The target is the flagellar transcriptional activator FlhD from Betaproteobacteria, in a sequence that may be one domain of the protein.

Target sequence: MGKLELSQVQIANLNMLILIAECAKHDNAIACSRFGLDADQAEFLASLDLQDILSLVTHLGDECLFPPRADLVQVLAWPPQLAGALLMVHPAQAARPVRPACPVDGSALP

Starting nanobody, with residues numbered sequentially along the chain: QVQLVESGGGLAKPGGSLRLSCVATGTITDVYARGWYRQAPGKDRELVAEISSLGYPDYADSVKGRFTISRDDAKNAVYLQMSDLKSEDTAVYYCNIQTVWLEGGEVMSYHYWGQGTRVTVSS

This is the structural model for those sequences.
């Protein structure tokens, strides 16, 4: 019996995946809203045991699964009295929508 | 009680093949990996091959391309197909099952071991 040695990045990935998986097991809808998942992603994570999560973490080597949001430095530099309102309009997980192909008769804006 | 029952070892010529089998008796929960370690005389036990709970294989550099690990979950078994055997593959091969769990925020592990099966590769 002993400790399994993991790198610092692997520990971060592991802890985050455990947190998300436990949230998803408890309440799928809360996991979706809190972590920006769709229902299928939350269901997949809820299905994982610790052994499964650890296998994923160790096969990714030192690749970080949870990079900081693109505006992290801006968020950290915001005045404290504004941070709440600004986070509401700049959610961490706002994905760019998939744009359809341009219309054949395209129109230009000014 | 968990027991690991190994078979398939023996004498082989260089370039030959052997297939090791390991069947676990009893119930093992929290399995992280199953696989094979080996210990040559005067050397430390080393990982040869393992396959994770999700089916990811991992091999020692010295056996990559020559050995193939596989499992059969229905039979609670793990196999090592050894091909292109070399004299440096001579060792006692041990079946291993590694379990993991969380304890106090740390990942703890435990290894179940077989008794070993001898593989001898000689000209």
């Amino acid at each position: 019996m002993g400790k399994l040695e993991l790198s610092q990045v692997q520990i971060a990935n592991l802890n985050m995946l455990i947190l998300i998986a436990e949230c998803a097991k408890h309440d799928n809808a809360i996991a979706c809203s809190r972590f920006g998942l769709d229902a299928d992603q939350a269901e997949f994570l809820a299905s994982l045991d610790l052994q499964d999560i650890l296998s994923l973490v160790t096969h990714l080597g030192d690749e970080c699964l949870f990079p900081p949001r693109a505006d992290l430095v801006q968020v950290l530099a915001w005045p404290p009295q504004l941070a709440g309102a600004l986070l509401m309009v700049h959610p961490a997980q706002a994905a760019r929508p998939v744009r359809p192909a341009c219309p054949v008769d395209g129109s230009a804006l000014p | 009680q968990v027991q690991l029952v190994e078979s398939g070892g023996g004498l082989a010529k260089p370039g030959g093949s052997l297939r090791l089998s390991c069947v676990a008796t009893g119930t093992i929960t929290d399995v992280y990996a199953r696989g094979w370690y080996r210990q040559a005389p005067g050397k430390d036990r080393e990982l040869v091959a393992e396959i994770s709970s999700l089916g990811y294989p991992d091999y020692a550099d010295s056996v990559k391309g020559r050995f193939t690990i596989s499992r059969d979950d229905a039979k609670n078994a793990v196999y090592l197909q050894m091909s292109d055997l070399k004299s440096e593959d001579t060792a006692v091969y041990y079946c291993n099952i590694q379990t993991v769990w969380l304890e106090g925020g740390e990942v703890m592990s435990y290894h179940y071991w077989g008794q070993g099966t001898r593989v001898t590769v000689s000209s």

Every structure and every verdict below is the output of a prediction model, and none of it has been measured in a laboratory.

The first variant was S109R. S109 sits in the binder's CDR3, where its backbone paired with the backbone of the target's G2. The swap is predicted to be deleterious, so the starting nanobody remained the working design. The model did not settle on a reliable placement for R109, which leaves its new contacts unknown. A plausible reason is that a long, positively charged side chain is a poor neighbor for the target's K3, which carries the same charge.

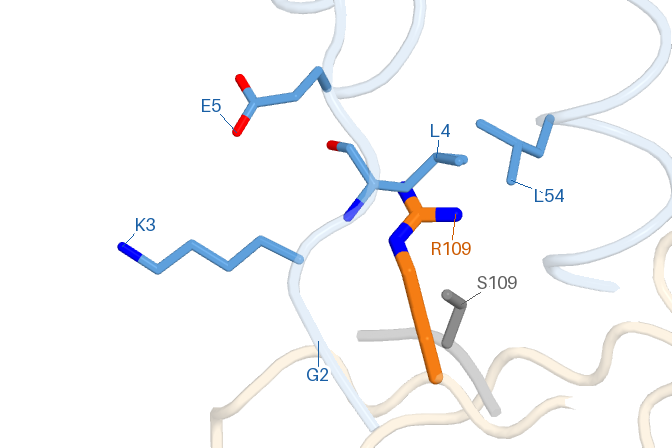
Close-up of S109R laid onto the earlier design's pose, with the old side chain in gray, the new one in orange and the target's G2, K3, L4, E5 and L54 in blue. These views use one predicted model apiece and draw its polar contacts as dashes; the text follows the consensus of the predictions, so the two can differ.

The next variant, V100I, changed another CDR3 residue. V100 lay against the target's Q51 and L54, and its backbone also hydrogen-bonded to Q51. The calculation disfavored the swap, and the working design stayed as it was. No dependable position emerged for I100, so the contacts cannot explain the result. Isoleucine is only slightly larger than valine and just as greasy, which makes a tight fit at this spot one possible reading.

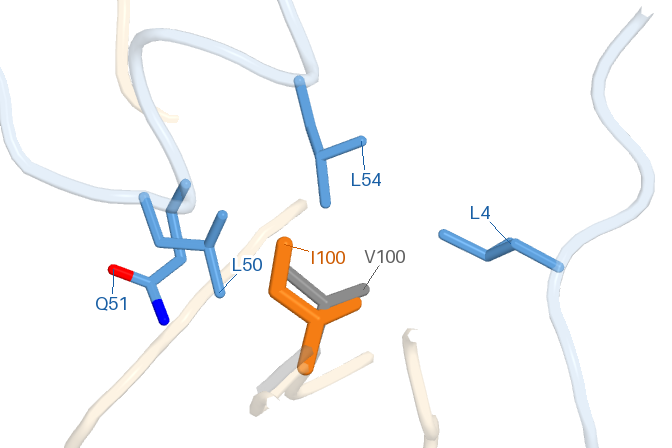
Close-up of V100I with the target's L4, L50, Q51 and L54.

W101F/L102Y altered two neighbors in CDR3. W101 rested on the target's M1, while L102 was in contact with L50. Together the swaps are predicted to diminish binding, and neither was kept. The model was unsure where both new side chains would go. Tyrosine brings a polar hydroxyl to a place where leucine met leucine, which may have hurt, but this pair alone cannot say which swap was responsible.

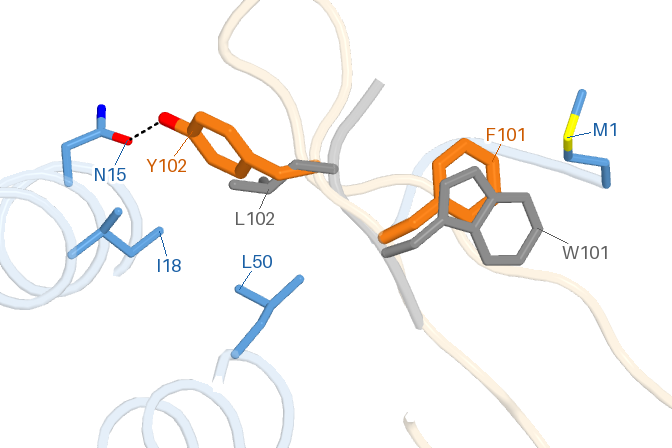
Close-up of W101F and L102Y with the target's M1, N15, I18 and L50.

In Y56D/L102I, one swap fell in CDR2 and the other in CDR3. Y56 covered the target's L56 and H59, and L102 again met L50. This variant is predicted to be deleterious, and the working design was unchanged. Neither new residue was placed with confidence. Aspartate is small and charged, so it is a weak substitute for an aromatic ring over L56. That is the likelier problem, although L102I was never tested separately.

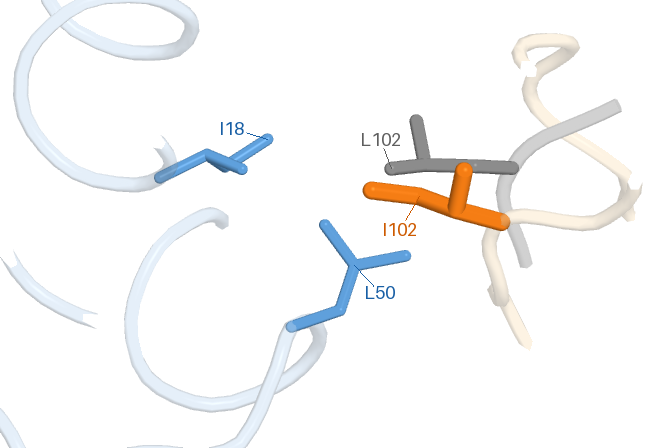
Close-up of L102I laid onto the earlier design's pose, with the target's I18 and L50.

Y56F returned to the same CDR2 tyrosine, this time removing only its hydroxyl. The parent side chain touched the target's L56 and H59. The swap is predicted to be neutral, and it was not carried forward. F56 kept the same contacts with L56 and H59. This suggests that the ring does the work here and that the hydroxyl adds little.

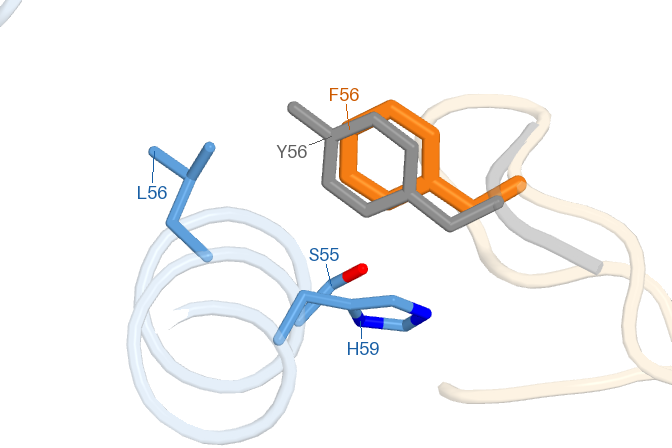
Close-up of Y56F with the target's S55, L56 and H59.

S109Y/Y110S changed adjacent CDR3 residues. S109 contributed its backbone pairing with the target's G2, and the ring of Y110 sat against M1. The calculation disfavored the pair, so both original residues stayed. Neither replacement had a trustworthy placement. The variant put a bulky side chain at 109 and took the aromatic ring away from 110. Either change could plausibly cost something, and the result does not separate them.

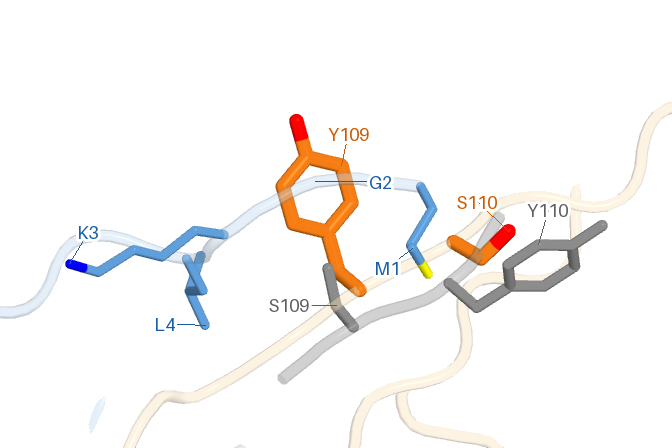
Close-up of S109Y and Y110S with the target's M1, G2, K3 and L4.

L54M was a single swap in CDR2. L54 nestled against the target's D52, S55 and L56. The change is predicted to be beneficial, and M54 became part of the working design. Methionine held on to all of those neighbors, while the binder's Y56 gained contact with S55. Methionine's side chain is longer and more flexible than leucine's, which may let it follow this surface more closely.

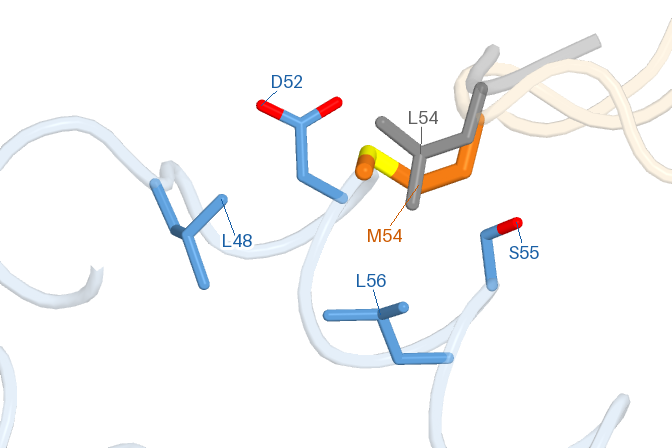
Close-up of L54M with the target's L48, D52, S55 and L56.

D30N/Y32F modified two CDR1 residues. In the working design D30 leaned on the target's Q51, while Y32 touched L54 and S55 and hydrogen-bonded to T58. The pair is predicted to boost binding, and both swaps were carried forward. The listed contacts do not explain the gain. N30 only grazed Q51, F32 kept L54 and S55 but lost the bond to T58, and V100 lost its backbone hydrogen bond to Q51. Perhaps a ring without a polar group is a better match for L54, but the two swaps were never scored apart.

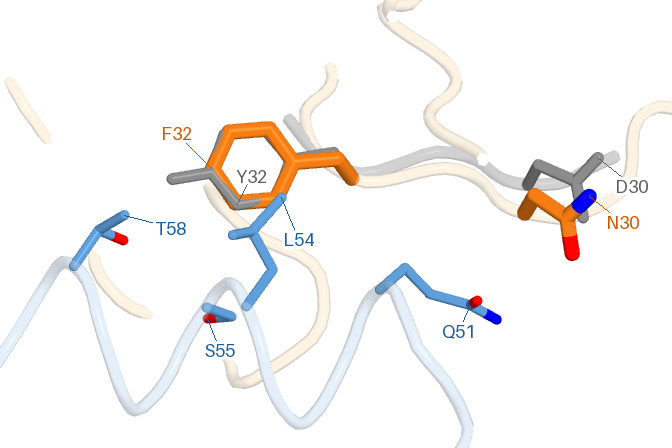
Close-up of D30N and Y32F with the target's Q51, L54, S55 and T58.

S52Q/M54L combined two CDR2 swaps, the second of which restored the original leucine. S52 hydrogen-bonded to the target's S55. M54 lay along D52, S55 and L56, and its backbone also hydrogen-bonded to S55. The variant is predicted to be deleterious, and M54 and S52 stayed in place. Q52 kept the bond to S55 and added side-chain contact with it, but L54 no longer touched S55, and neither did Y56. The result agrees with the earlier gain from methionine, though Q52 may also have contributed.

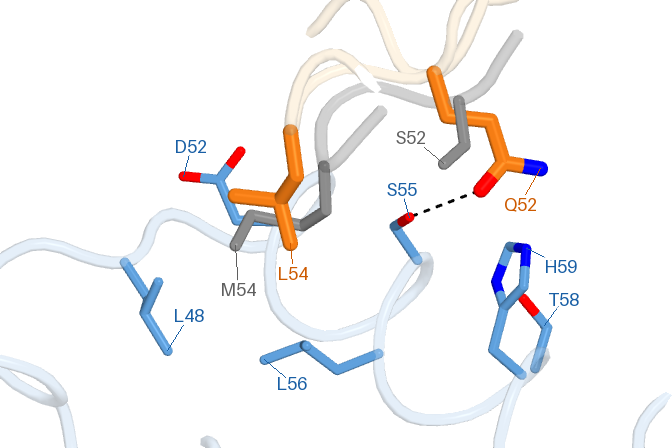
Close-up of S52Q and M54L with the target's L48, D52, S55, L56, T58 and H59.

S52T/E106D paired a CDR2 swap with one in CDR3. S52 again supplied its hydrogen bond to the target's S55, and E106 formed a salt bridge with K3. The calculation favored this variant, and both swaps entered the working design. T52 retained the hydrogen bond and also lay against S55, while D106 kept the salt bridge. Threonine's extra methyl group may account for some of the gain, and aspartate preserves the negative charge that K3 calls for. How the credit divides is unknown.

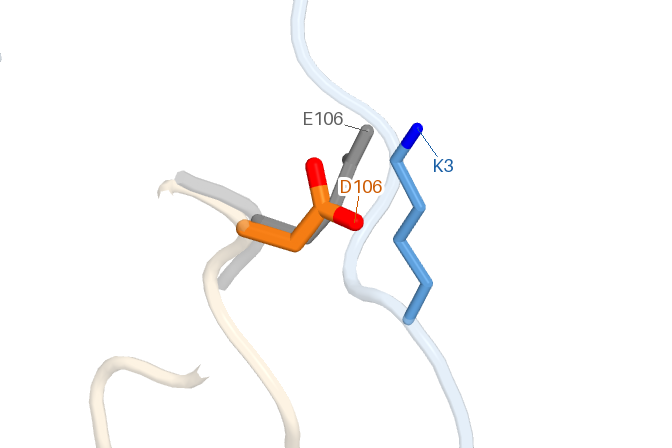
Close-up of E106D with the target's K3.

S53T/Y56S changed two more CDR2 positions. S53 hydrogen-bonded to the backbone of the target's Q51 and D52 and to the side chain of D52, and it also touched Q51. Y56 covered S55, L56 and H59. The pair is predicted to be strongly deleterious, and it was dropped. T53 kept its bonds to the Q51 backbone and the D52 side chain but lost the one to the D52 backbone. S56 offered only a backbone hydrogen bond to H59. New contacts from T52 to H59 and from the backbone of G55 to S55 did not compensate, and M54 lost L48. The missing aromatic ring is a likely cause, with T53 a possible accomplice.

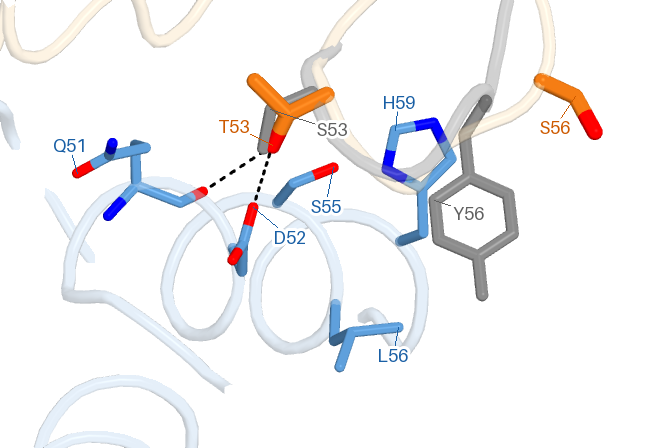
Close-up of S53T and Y56S with the target's Q51, D52, S55, L56 and H59.

Y56H/V107A joined a CDR2 swap to one in CDR3. Y56 made the same contacts as before, and V107 both paired backbone to backbone with the target's L4 and pressed its side chain against it. Predicted binding fell sharply, and the working design stood. H56 still reached L56 and H59 but not S55. A107 kept the pairing and the contact with L4 and also met L54. Elsewhere, S53 lost its bond to the D52 backbone, and M54 lost its backbone bond to S55. Histidine is more polar than tyrosine and alanine is smaller than valine, so both may fill greasy space less well.

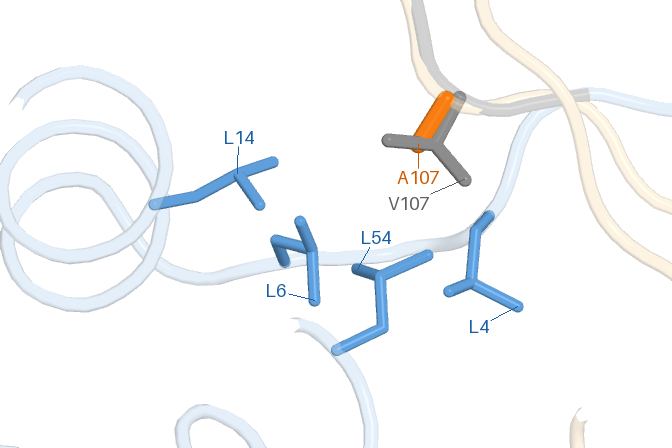
Close-up of V107A with the target's L4, L6, L14 and L54.

Y56F/S109T tried phenylalanine at 56 again, now alongside a small change in CDR3. Y56 rested on the target's S55, L56 and H59, and S109 paired with G2 through its backbone. The calculation saw no real difference, and neither swap was adopted. All of these contacts survived in the variant. That fits a site where the ring matters at 56 and the backbone matters at 109, with room for threonine's modest extra bulk.

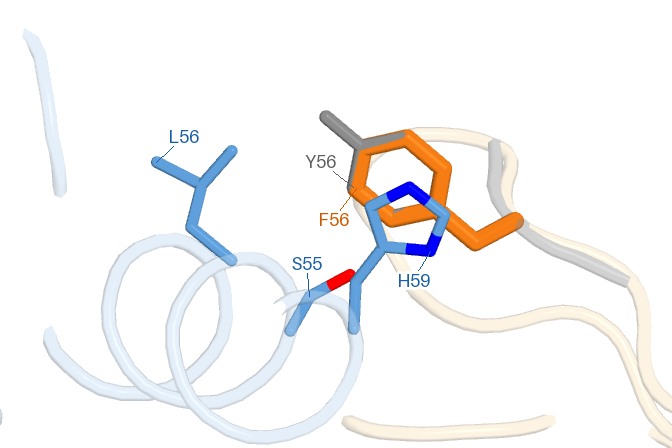
Close-up of Y56F with the target's S55, L56 and H59.

S53Y was a lone swap in CDR2. S53 provided the hydrogen bonds to the backbone of the target's Q51 and D52 and to the D52 side chain, along with contact to Q51. The change is predicted to be highly deleterious, and S53 was retained. Y53 lay against Q51 and D52 but made none of those hydrogen bonds. N30 gained one to Q51, while M54 lost L48 and V100 lost Q51. A large ring probably cannot fit where a small hydroxyl side chain had been bonding.

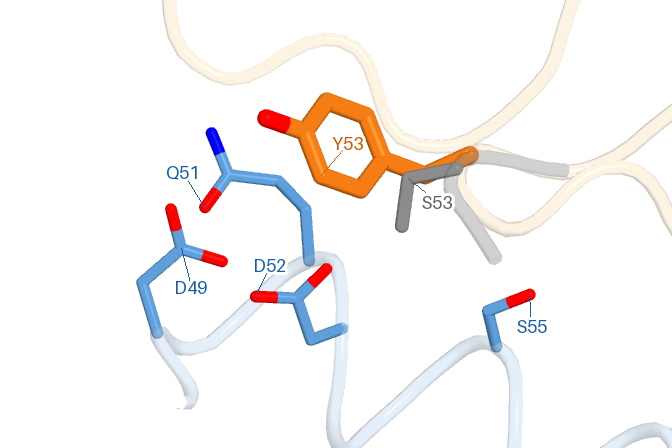
Close-up of S53Y with the target's D49, Q51, D52 and S55.

M54F/L102A replaced one hydrophobic residue in CDR2 and another in CDR3. M54 spanned the target's L48, D52, S55 and L56 and hydrogen-bonded to S55 through its backbone. L102 filled in against I18 and L50. The pair is strongly disfavored by the calculation, and it went no further. F54 reached F44 and kept most of its other contacts, including the backbone bond, but its side chain left S55. A102 had only a marginal touch on L50 and none on I18, and S53 lost its bond to the D52 backbone. Alanine's small size is a reasonable explanation, though F54 is not cleared.

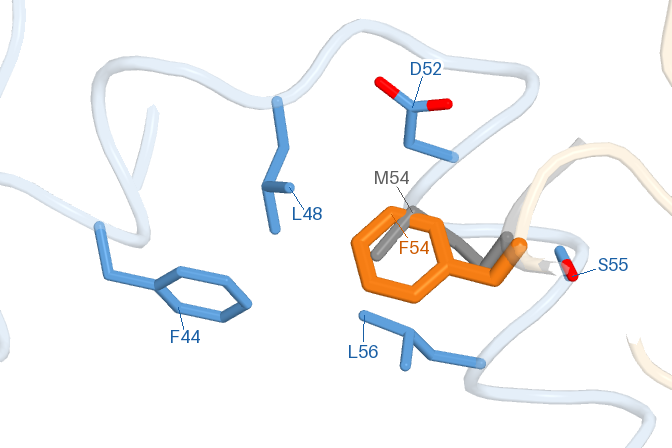
Close-up of M54F with the target's F44, L48, D52, S55 and L56.

Y56R/V107I revisited one position in CDR2 and one in CDR3. Y56 covered the target's S55, L56 and H59, and V107 had its backbone pairing and side-chain contact with L4. A large loss of binding is predicted, and the working design did not change. R56 touched only H59. I107 kept its links to L4 and added L14 and L54. S53 lost its contact with Q51 and its bond to the D52 backbone, and M54 lost L48. Replacing a ring over L56 with a charged chain probably hurt, while the share owed to I107 is unclear.

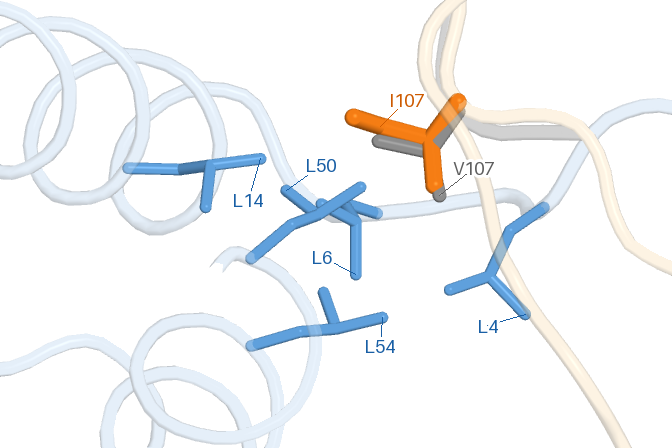
Close-up of V107I with the target's L4, L6, L14, L50 and L54.

Y56I/V100I combined a CDR2 swap with a CDR3 swap already tried alone on the starting nanobody. Y56 had its usual place over the target's S55, L56 and H59, and V100 touched L50, Q51 and L54. The variant is predicted to diminish binding, and it was set aside. I56 reached only H59, whereas I100 kept all of its parent's contacts. M54 also lost its backbone bond to S55. Isoleucine is hydrophobic but not aromatic, which may explain part of the loss, and V100I was already disfavored by itself.

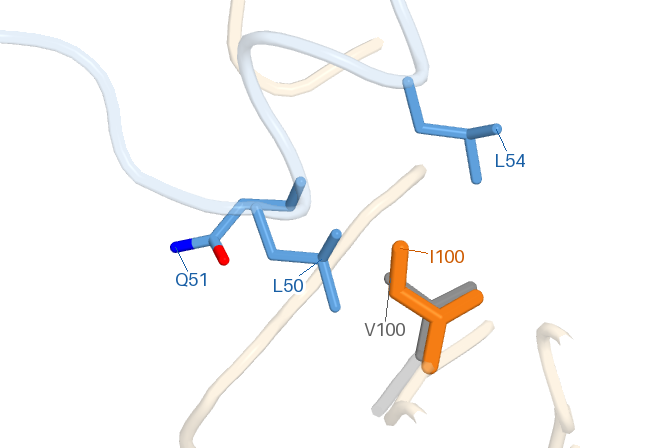
Close-up of V100I with the target's L50, Q51 and L54.

N30R/W101F changed one residue in CDR1 and one in CDR3. N30 had only a glancing contact with the target's Q51, and W101 sat on M1. The pair is predicted to be neutral, so the working design was kept. R30 still just brushed Q51, and F101 remained on M1. S53 lost its contact with Q51 and its bond to the D52 backbone, with no predicted penalty overall. A smaller aromatic ring seems able to serve against M1, which makes L102Y the stronger suspect in the earlier W101F/L102Y variant.

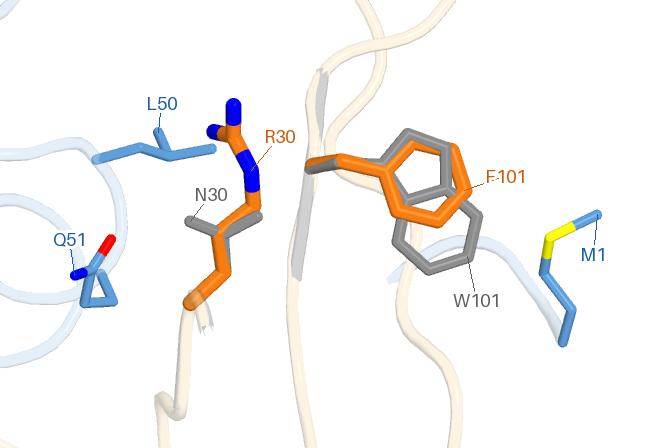
Close-up of N30R and W101F with the target's M1, L50 and Q51.

The best design overall was therefore the starting nanobody with D30N/Y32F/S52T/L54M/E106D. It is predicted to be far better than the start, and the model has moderate confidence in its interface.

Final design: QVQLVESGGGLAKPGGSLRLSCVATGTITNVFARGWYRQAPGKDRELVAEITSMGYPDYADSVKGRFTISRDDAKNAVYLQMSDLKSEDTAVYYCNIQTVWLEGGDVMSYHYWGQGTRVTVSS

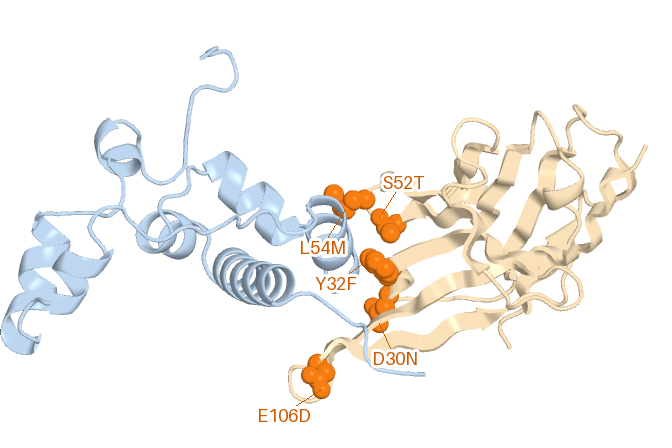
The whole final complex, with the target in pale blue, the binder in pale orange and the side chains that differ from the start as orange spheres.

The predictions favor a binder that meets FlhD with a mostly hydrophobic CDR2 and CDR3, supported by a few well-placed polar groups. Position 56 wants an aromatic ring over the target's S55, L56 and H59. Phenylalanine matched tyrosine both times, while aspartate, serine, histidine, arginine and isoleucine all appeared in losing pairs. At 54, methionine beat leucine in a direct comparison, and phenylalanine fared badly in company with L102A. Position 53 favors a small serine that can hydrogen-bond around Q51 and D52. Tyrosine there was clearly disfavored, and threonine is doubtful. At 52, a short hydroxyl side chain suits S55, and threonine was part of a gain.

In CDR3, valine is the safest choice at 100, since isoleucine lost alone and again in a pair. Leucine at 102 faces I18 and L50, and every replacement tried there came in a losing pair. Valine at 107 adds a side chain to its backbone pairing with L4, and both a smaller and a larger residue lost alongside changes at 56. A negative charge at 106 answers K3, and aspartate serves. Position 109 works through its backbone and seems to tolerate threonine, but arginine was disfavored and tyrosine lost in a pair. An aromatic at 101 suits M1, and the one variant that removed the ring at 110 also lost, though not in isolation.

In CDR1, phenylalanine at 32 and asparagine at 30 arrived together in a predicted gain, so their separate worth is open. Position 30 looks permissive, since arginine there was neutral alongside W101F. The main things to avoid are losing the ring at 56, crowding 53, and putting a bulky side chain at 109, above all a positively charged one near K3.